Nanobody mutations against a nuclear transport factor 2 family protein

The target is a member of the nuclear transport factor 2 family, and its sequence here may cover just one domain. The site spans helices, strands and loops, mixing hydrophobic side chains with charged ones.

Target: MTKAEAYVDAWRLGYKGDFFLVDQIYHVDYKSFDYRTGIEANLEDDKVITSTLNAVMTIGHFQIIYESEEFLCIECFVKRNYTEISGSEPDYAVRITAVHYQDGKIIAQKTSTNPLDFDPSEYFEWNWEDYE

Starting nanobody: QVQLVESGGGSVQAGGSLRLSCAASGSGFVIETMGWYRQAPGKQRELVAAISDDGSTNYADFVKGRFTISRDNAKNTVYLQMNSLKPEDTAVYYCKAEVIFYLGFGPPYDYWGQGTQVTVSS

Folding the sequences together gives this model.
């Protein structure tokens, strides 16, 4: 199983509230950083935020940009879910995460999220419903 | 996971004072703007006061000079000091927070409290 496969398998369950596989892949000293907010977080914070965002966002398809022994760069597509009709279209973005490994475990992640002017599921021919 | 809890409502005679509080609980977010809205029976919900993370304030014309909004960023808490209360101030007062999430994107998400009743008798 590749690092990318393990990461995606873990977080697909994690986005559904099952963090068993997530707990297996992270180093005890792990920290994450989000460039948009400047927040540094630990794994427990990530779990809480994942559960919170699942109510207001859909995490779509993952794509592996690069993988090596100590590094993974992965992207995923995300969609905001609006509960009120405002006349605005749903917002889309791509999230790019740089993942660093130490001793076969994830020790650090840094994340950048960039808005998209188009629905990536239509462009790449997949469905948001498969991830909802 | 973001919850807003209002307190400080109640009944008071005209000319009296009340202090409303609203605390946002949870983690993994920052709050851009917090504020208070009110809704009297048969009326639309209306802005009372709002305060941004930099301390900038905005007051509705009808409450100017009587109410003061303030904010404690460390506690994610907003306060509304209401002085010289009038019977026409009787309403349910709602806290609102505009929330920016870690790993989120786009404009802030709006969160609302469930409301606290303020009743001002003549």
């Amino acid at each position: 199983m590749t690092k990318a496969e393990a990461y995606v398998d873990a977080w697909r369950l994690g986005y559904k509230g099952d963090f068993f596989l997530v707990d297996q892949i992270y180093h005890v000293d792990y920290k994450s950083f989000d460039y948009r907010t400047g927040i540094e977080a630990n794994l427990e914070d990530d779990k809480v935020i994942t559960s919170t965002l699942n109510a207001v966002m859909t995490i779509g398809h993952f794509q592996i940009i690069y993988e090596s022994e100590e590094f993974l760069c992965i992207e995923c597509f995300v969609k905001r879910n609006y509960t009120e009709i405002s006349g605005s279209e749903p917002d889309y973005a791509v999230r790019i995460t740089a993942v660093h490994y130490q001793d076969g475990k994830i020790i650090a992640q840094k994340t950048s999220t960039n808005p998209l002017d188009f629905d990536p599921s239509e462009y790449f021919e997949w469905n948001w419903e498969d991830y909802e | 996971q973001v919850q807003l809890v209002e307190s400080g409502g109640g009944s008071v005679q005209a000319g009296g004072s009340l202090r409303l509080s609203c605390a946002a609980s949870g983690s993994g977010f920052v709050i851009e703007t917090m504020g208070w809205y009110r809704q009297a029976p048969g009326k639309q919900r209306e802005l009372v006061a709002a305060i941004s993370d930099d301390g900038s304030t905005n007051y509705a014309d009808f409450v100017k000079g009587r109410f003061t909004i303030s904010r404690d960023n460390a506690k994610n808490t907003v306060y509304l000091q209401m002085n010289s209360l009038k019977p026409e101030d009787t309403a349910v007062y709602y806290c609102k927070a505009e929330v920016i999430f870690y790993l989120g994107f786009g404009p802030p998400y709006d969160y609302w409290g469930q409301g606290t009743q303020v009743t001002v008798s003549s």

Numbering is sequential along each chain and follows no antibody scheme. All structures and binding effects are computed rather than measured, and may be mistaken. Each round mutates the baseline, the best design so far. The starting nanobody grips the target through its CDR3 loop.

1. What does G106F do in CDR3? Result: It is predicted to diminish binding sharply. The binder's G106 makes a backbone hydrogen bond to target R36, whereas the variant cannot be reliably placed on the target. The loop may need glycine's small size or flexibility. The baseline stands.

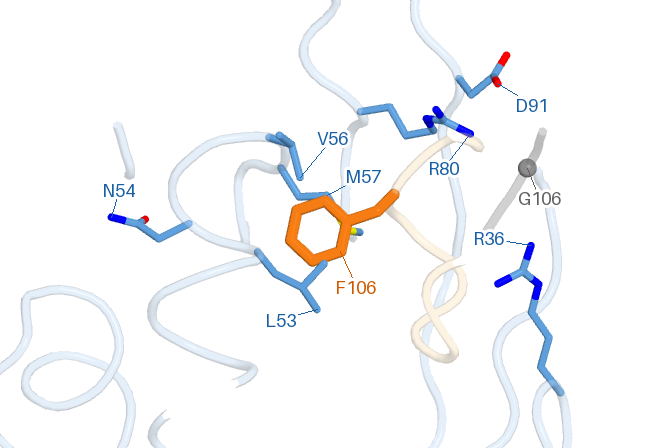
G106F, laid onto the earlier pose near target R36, M57 and R80, with the old side chain gray, the new one orange and target residues blue. Dashes in these pictures mark polar contacts in a single prediction; the description keeps to bonds found in a majority of the models.

2. How does F105V/Y109F, also in CDR3, fare? Result: The pair is a predicted gain and enters the baseline. Valine keeps the backbone hydrogen bond to target R80 and contacts with M57, V78 and A93, but no longer reaches K79, D91, Y92 or T113. The binder's F109 gives up tyrosine's hydrogen bond to target R80, stays against V56 and R80, and adds L53. Binder V30 also meets target T37. Neither mutation can be credited alone.

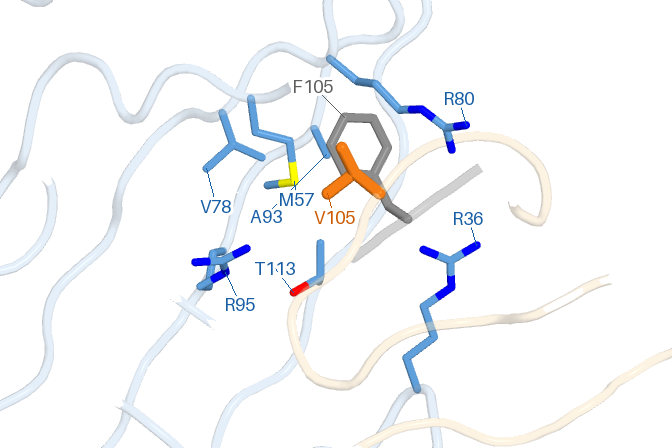
F105V among target M57, V78, R80 and A93.

3. What follows from L103Y in CDR3? Result: The predicted effect is strongly negative. The binder's L103 lies against target R95 and T111, its backbone hydrogen-bonded to R95. With tyrosine, no trustworthy complex emerges, perhaps because the larger, polar-tipped ring does not fit. Leucine stays.

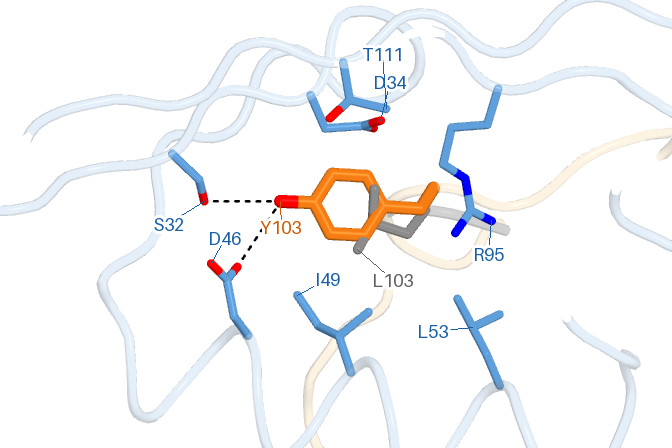
L103Y near target D34, R95 and T111.

4. And D110E, late in CDR3? Result: It is predicted to improve binding and is carried forward. Glutamate keeps the negative charge on a longer side chain. Neither residue touches the target consistently, so the contacts do not explain the gain.

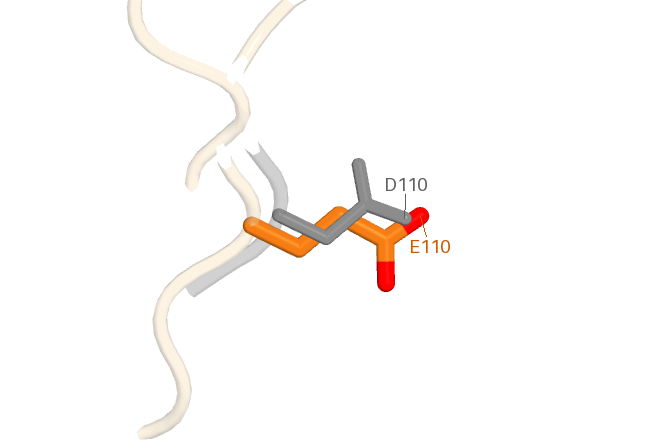
D110E, with no target residue close enough to be drawn.

5. What happens with V105T? Result: The calculation disfavors it, so valine remains. Threonine keeps the backbone hydrogen bond to target R80, but of valine's packing against M57, V78, R80, D91 and A93, only M57 survives. The two side chains have similar shapes, which suggests that the hydroxyl is unwelcome on this largely hydrophobic patch.

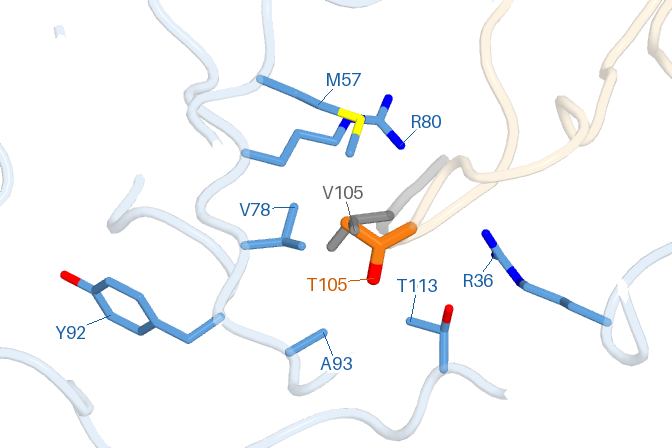
V105T near target M57, V78 and A93.

6. What about G28D/V30L in CDR1? Result: This is a large predicted loss, and the pair is dropped. In the baseline, binder G28 grazes target I39 and I49, while V30 rests on target T37 and I39. The variant has no dependable placement. Aspartate might be repelled by nearby target D45, or leucine might crowd its neighbors, but the two effects cannot be separated.

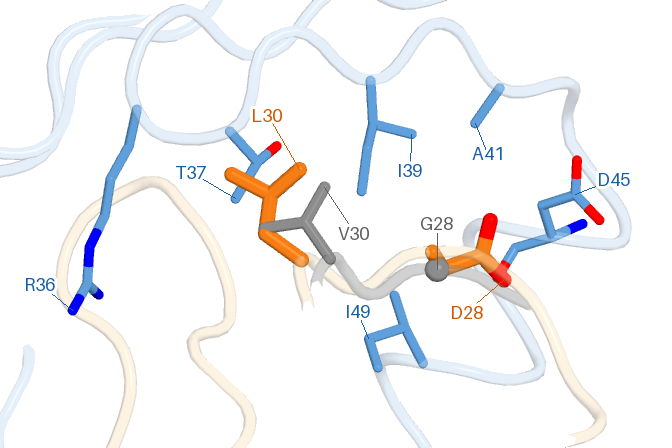
G28D/V30L, laid onto the earlier pose near target T37, I39, D45 and I49.

7. What does G104S do in CDR3? Result: It is predicted to boost binding and joins the baseline. Serine retains glycine's backbone hydrogen bond to target R36, adds a side-chain hydrogen bond to that arginine and touches target L53. A small hydroxyl plausibly suits this spot, although the added contacts need not be the cause of the gain.

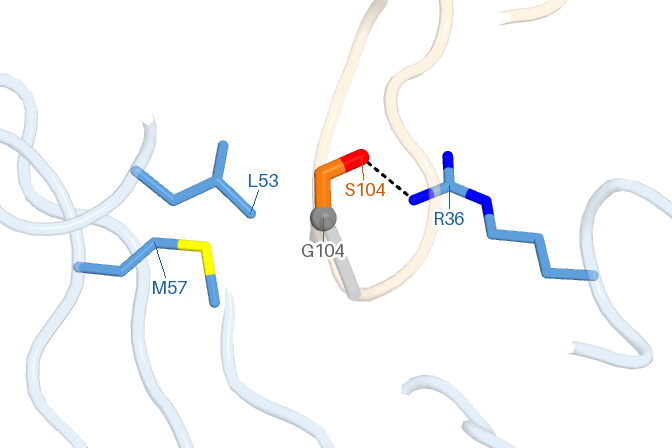
G104S near target R36, L53 and M57.

8. How does G28L fare? Result: The predicted effect is positive, and leucine is kept. Where glycine only brushed target I39 and I49, leucine settles against the helix at D45, V48 and I49, probably covering exposed hydrophobic surface. CDR3 shifts too. Binder Y102 gains a hydrogen bond to target S32, while losing contact with T37 and hydrogen bonds to the backbone of D45 and D46. Binder L103 now touches target D34 and makes a backbone hydrogen bond to it.

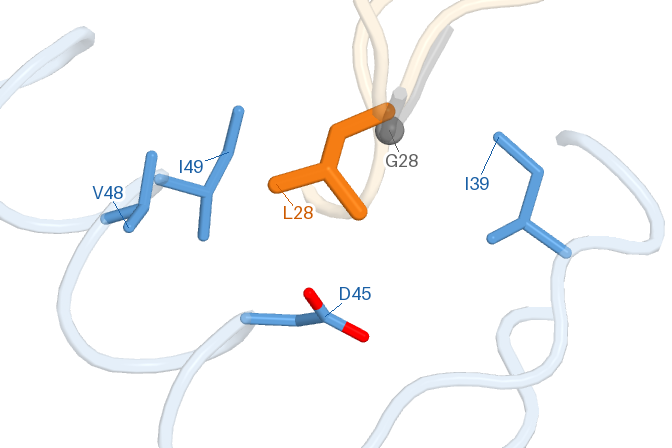
G28L beside target D45, V48 and I49.

9. What comes of G106L? Result: It is predicted to impair binding severely, so glycine stays. Leucine keeps the backbone hydrogen bond to target R36 and adds contact with R80, but its neighbors suffer. Binder S104 loses its side-chain hydrogen bond to target R36, binder V105 loses its backbone bond to target R80, and binder P107 moves from target Y82 to D91. Together with G106F, this suggests that bulk here distorts the loop.

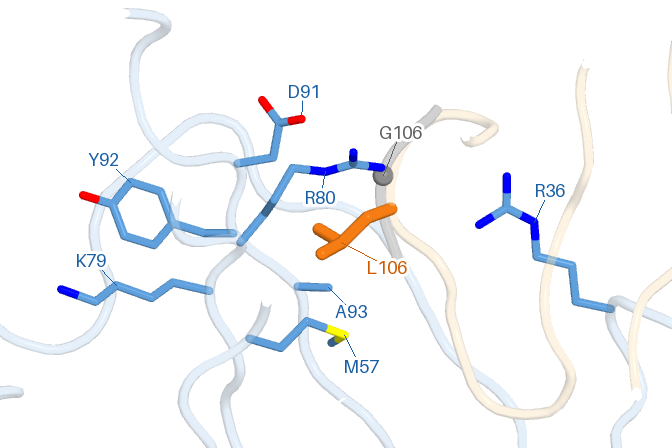
G106L near target R36, R80 and D91.

10. And P107W, the next position along? Result: The calculation strongly disfavors it, and proline remains. The binder's proline touches target Y82 and makes a backbone hydrogen bond to R80. Tryptophan loses both, leaning instead on target R80 and D91. Although binder F101 gains contact with target T52, S104 loses its hydrogen bonds to target R36 and V105 leaves target M57. Proline's rigid ring probably helps hold the loop in shape.

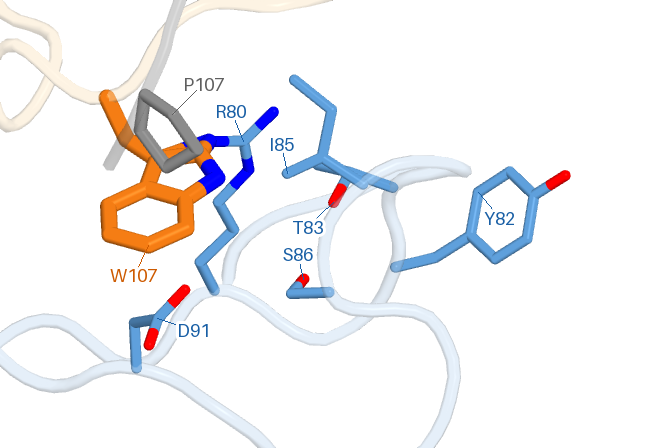
P107W near target R80, Y82 and D91.

11. What does L28E do? Result: It brings a large predicted loss and is not kept. Glutamate gives up leucine's contacts with target V48 and I49 and puts a negative charge beside target D45. Binder P107 also loses touch with target Y82. Repulsion and lost hydrophobic contact are the likely causes, consistent with the earlier variant carrying G28D.

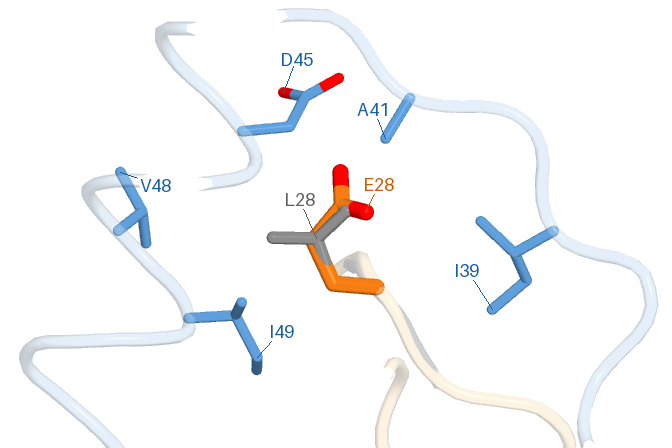
L28E near target D45, V48 and I49.

12. What happens on reverting with S104G? Result: Predicted binding is essentially unchanged, and the baseline keeps serine. Glycine preserves the backbone hydrogen bond to target R36 but lacks the side-chain bond and the contact with target L53. Those extras appear dispensable in this background, and the contacts do not explain why serine was favored in round 7.

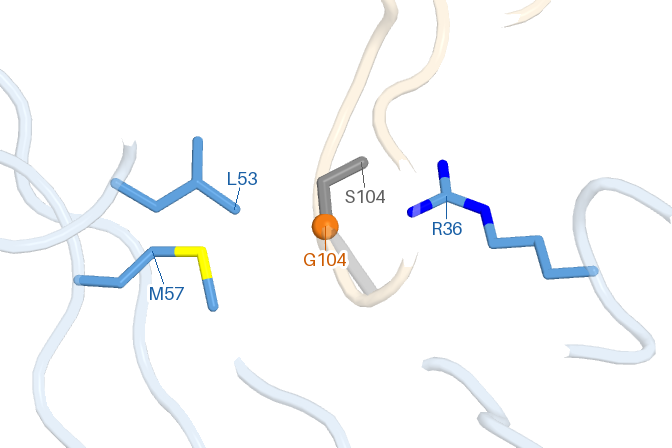
S104G near target R36 and L53.

13. How does V105A compare? Result: The predicted effect is neutral, so valine stays. Alanine loses the contacts with target M57, V78 and A93 but keeps the backbone hydrogen bond to R80. Filling this patch therefore seems optional, and threonine's penalty more likely reflects its polarity than its lost contacts.

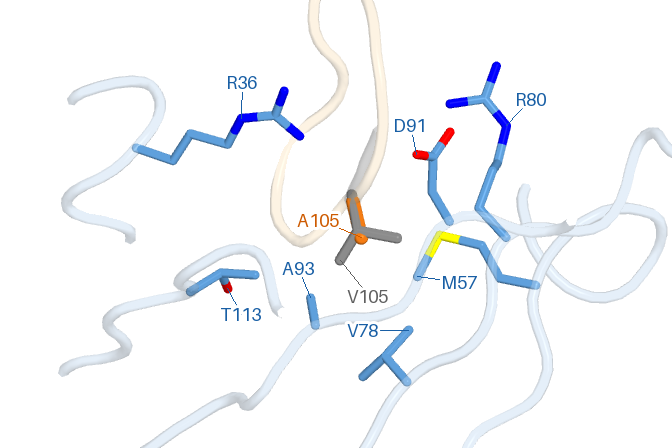
V105A near target M57, V78, R80 and A93.

14. What about F109W? Result: The calculation shows no clear preference, and phenylalanine is retained. Tryptophan stays against target R80 and trades V56 for L53, while binder S104 loses its own contact with target L53. The larger ring seems to rearrange contacts without net benefit.

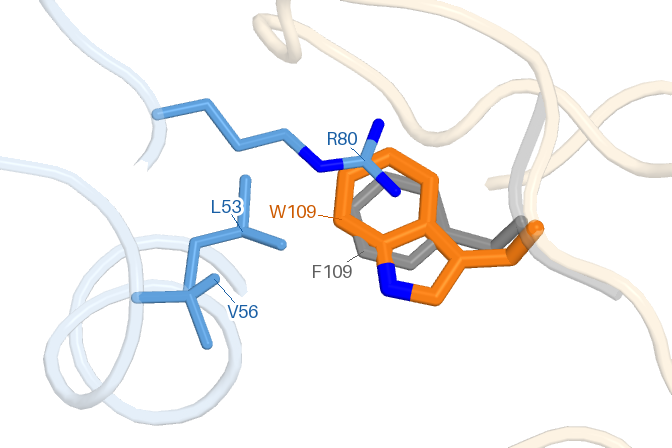
F109W near target L53, V56 and R80.

15. What follows from S104P? Result: It is predicted to diminish binding greatly and is set aside. Proline keeps the backbone hydrogen bond to target R36 and the L53 contact, losing the side-chain bond. Binder F101 gains a backbone bond to target R36, but binder L103 pulls away from target D34 and T111 toward D46. Since glycine is tolerated, the missing hydroxyl is an unlikely cause. More probably, proline's constrained backbone displaces L103.

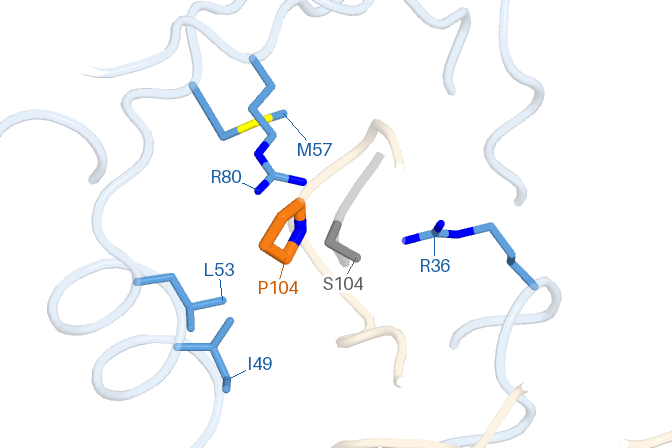
S104P near target R36, I49 and L53.

16. What does Y102F/P108R do in CDR3? Result: The predicted effect is strongly negative, and the baseline stands. Phenylalanine keeps the ring contacts with target D34, I39, A41, D46 and I49 but cannot hydrogen-bond to S32 and D46. Binder P108 only skims target R80, and arginine finds no lasting partner. Binder V105 and P107 lose their backbone bonds to target R80, and S104 leaves target L53. The missing hydroxyl, the missing proline or both could be responsible.

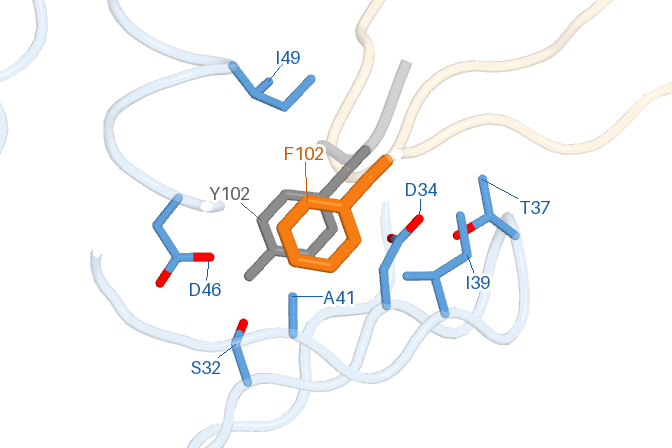
Y102F among target S32, D34, I39, D46 and I49.

The best design overall is the baseline from round 8, carrying G28L/G104S/F105V/Y109F/D110E. It is predicted to bind far better than the start, and its interface is modelled with confidence.

Final nanobody: QVQLVESGGGSVQAGGSLRLSCAASGSLFVIETMGWYRQAPGKQRELVAAISDDGSTNYADFVKGRFTISRDNAKNTVYLQMNSLKPEDTAVYYCKAEVIFYLSVGPPFEYWGQGTQVTVSS

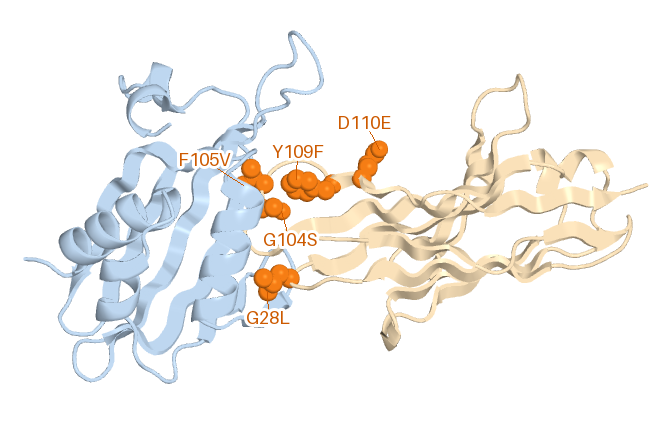
The whole final complex, with the target pale blue, the binder pale orange and side chains that differ from the start as orange spheres.

What does this target want from a binder? The predictions favor a CDR3 whose backbone hydrogen-bonds to target D34, R36, R80 and R95, with L103, G106 and P107 preserved. Binder Y102 reaches target S32 and D46 and is best kept, although it was never changed alone. Serine or glycine suits binder position 104, valine or alanine suits 105, and phenylalanine or tryptophan suits 109. Glutamate is favored over aspartate at 110, for reasons the contacts leave open. In CDR1, the predictions favor leucine at 28 against target V48 and I49, with V30 resting on target T37 and I39. They disfavor negative charge at binder position 28, tyrosine at 103, proline at 104, polar threonine at 105, and bulky replacements at 106 or 107.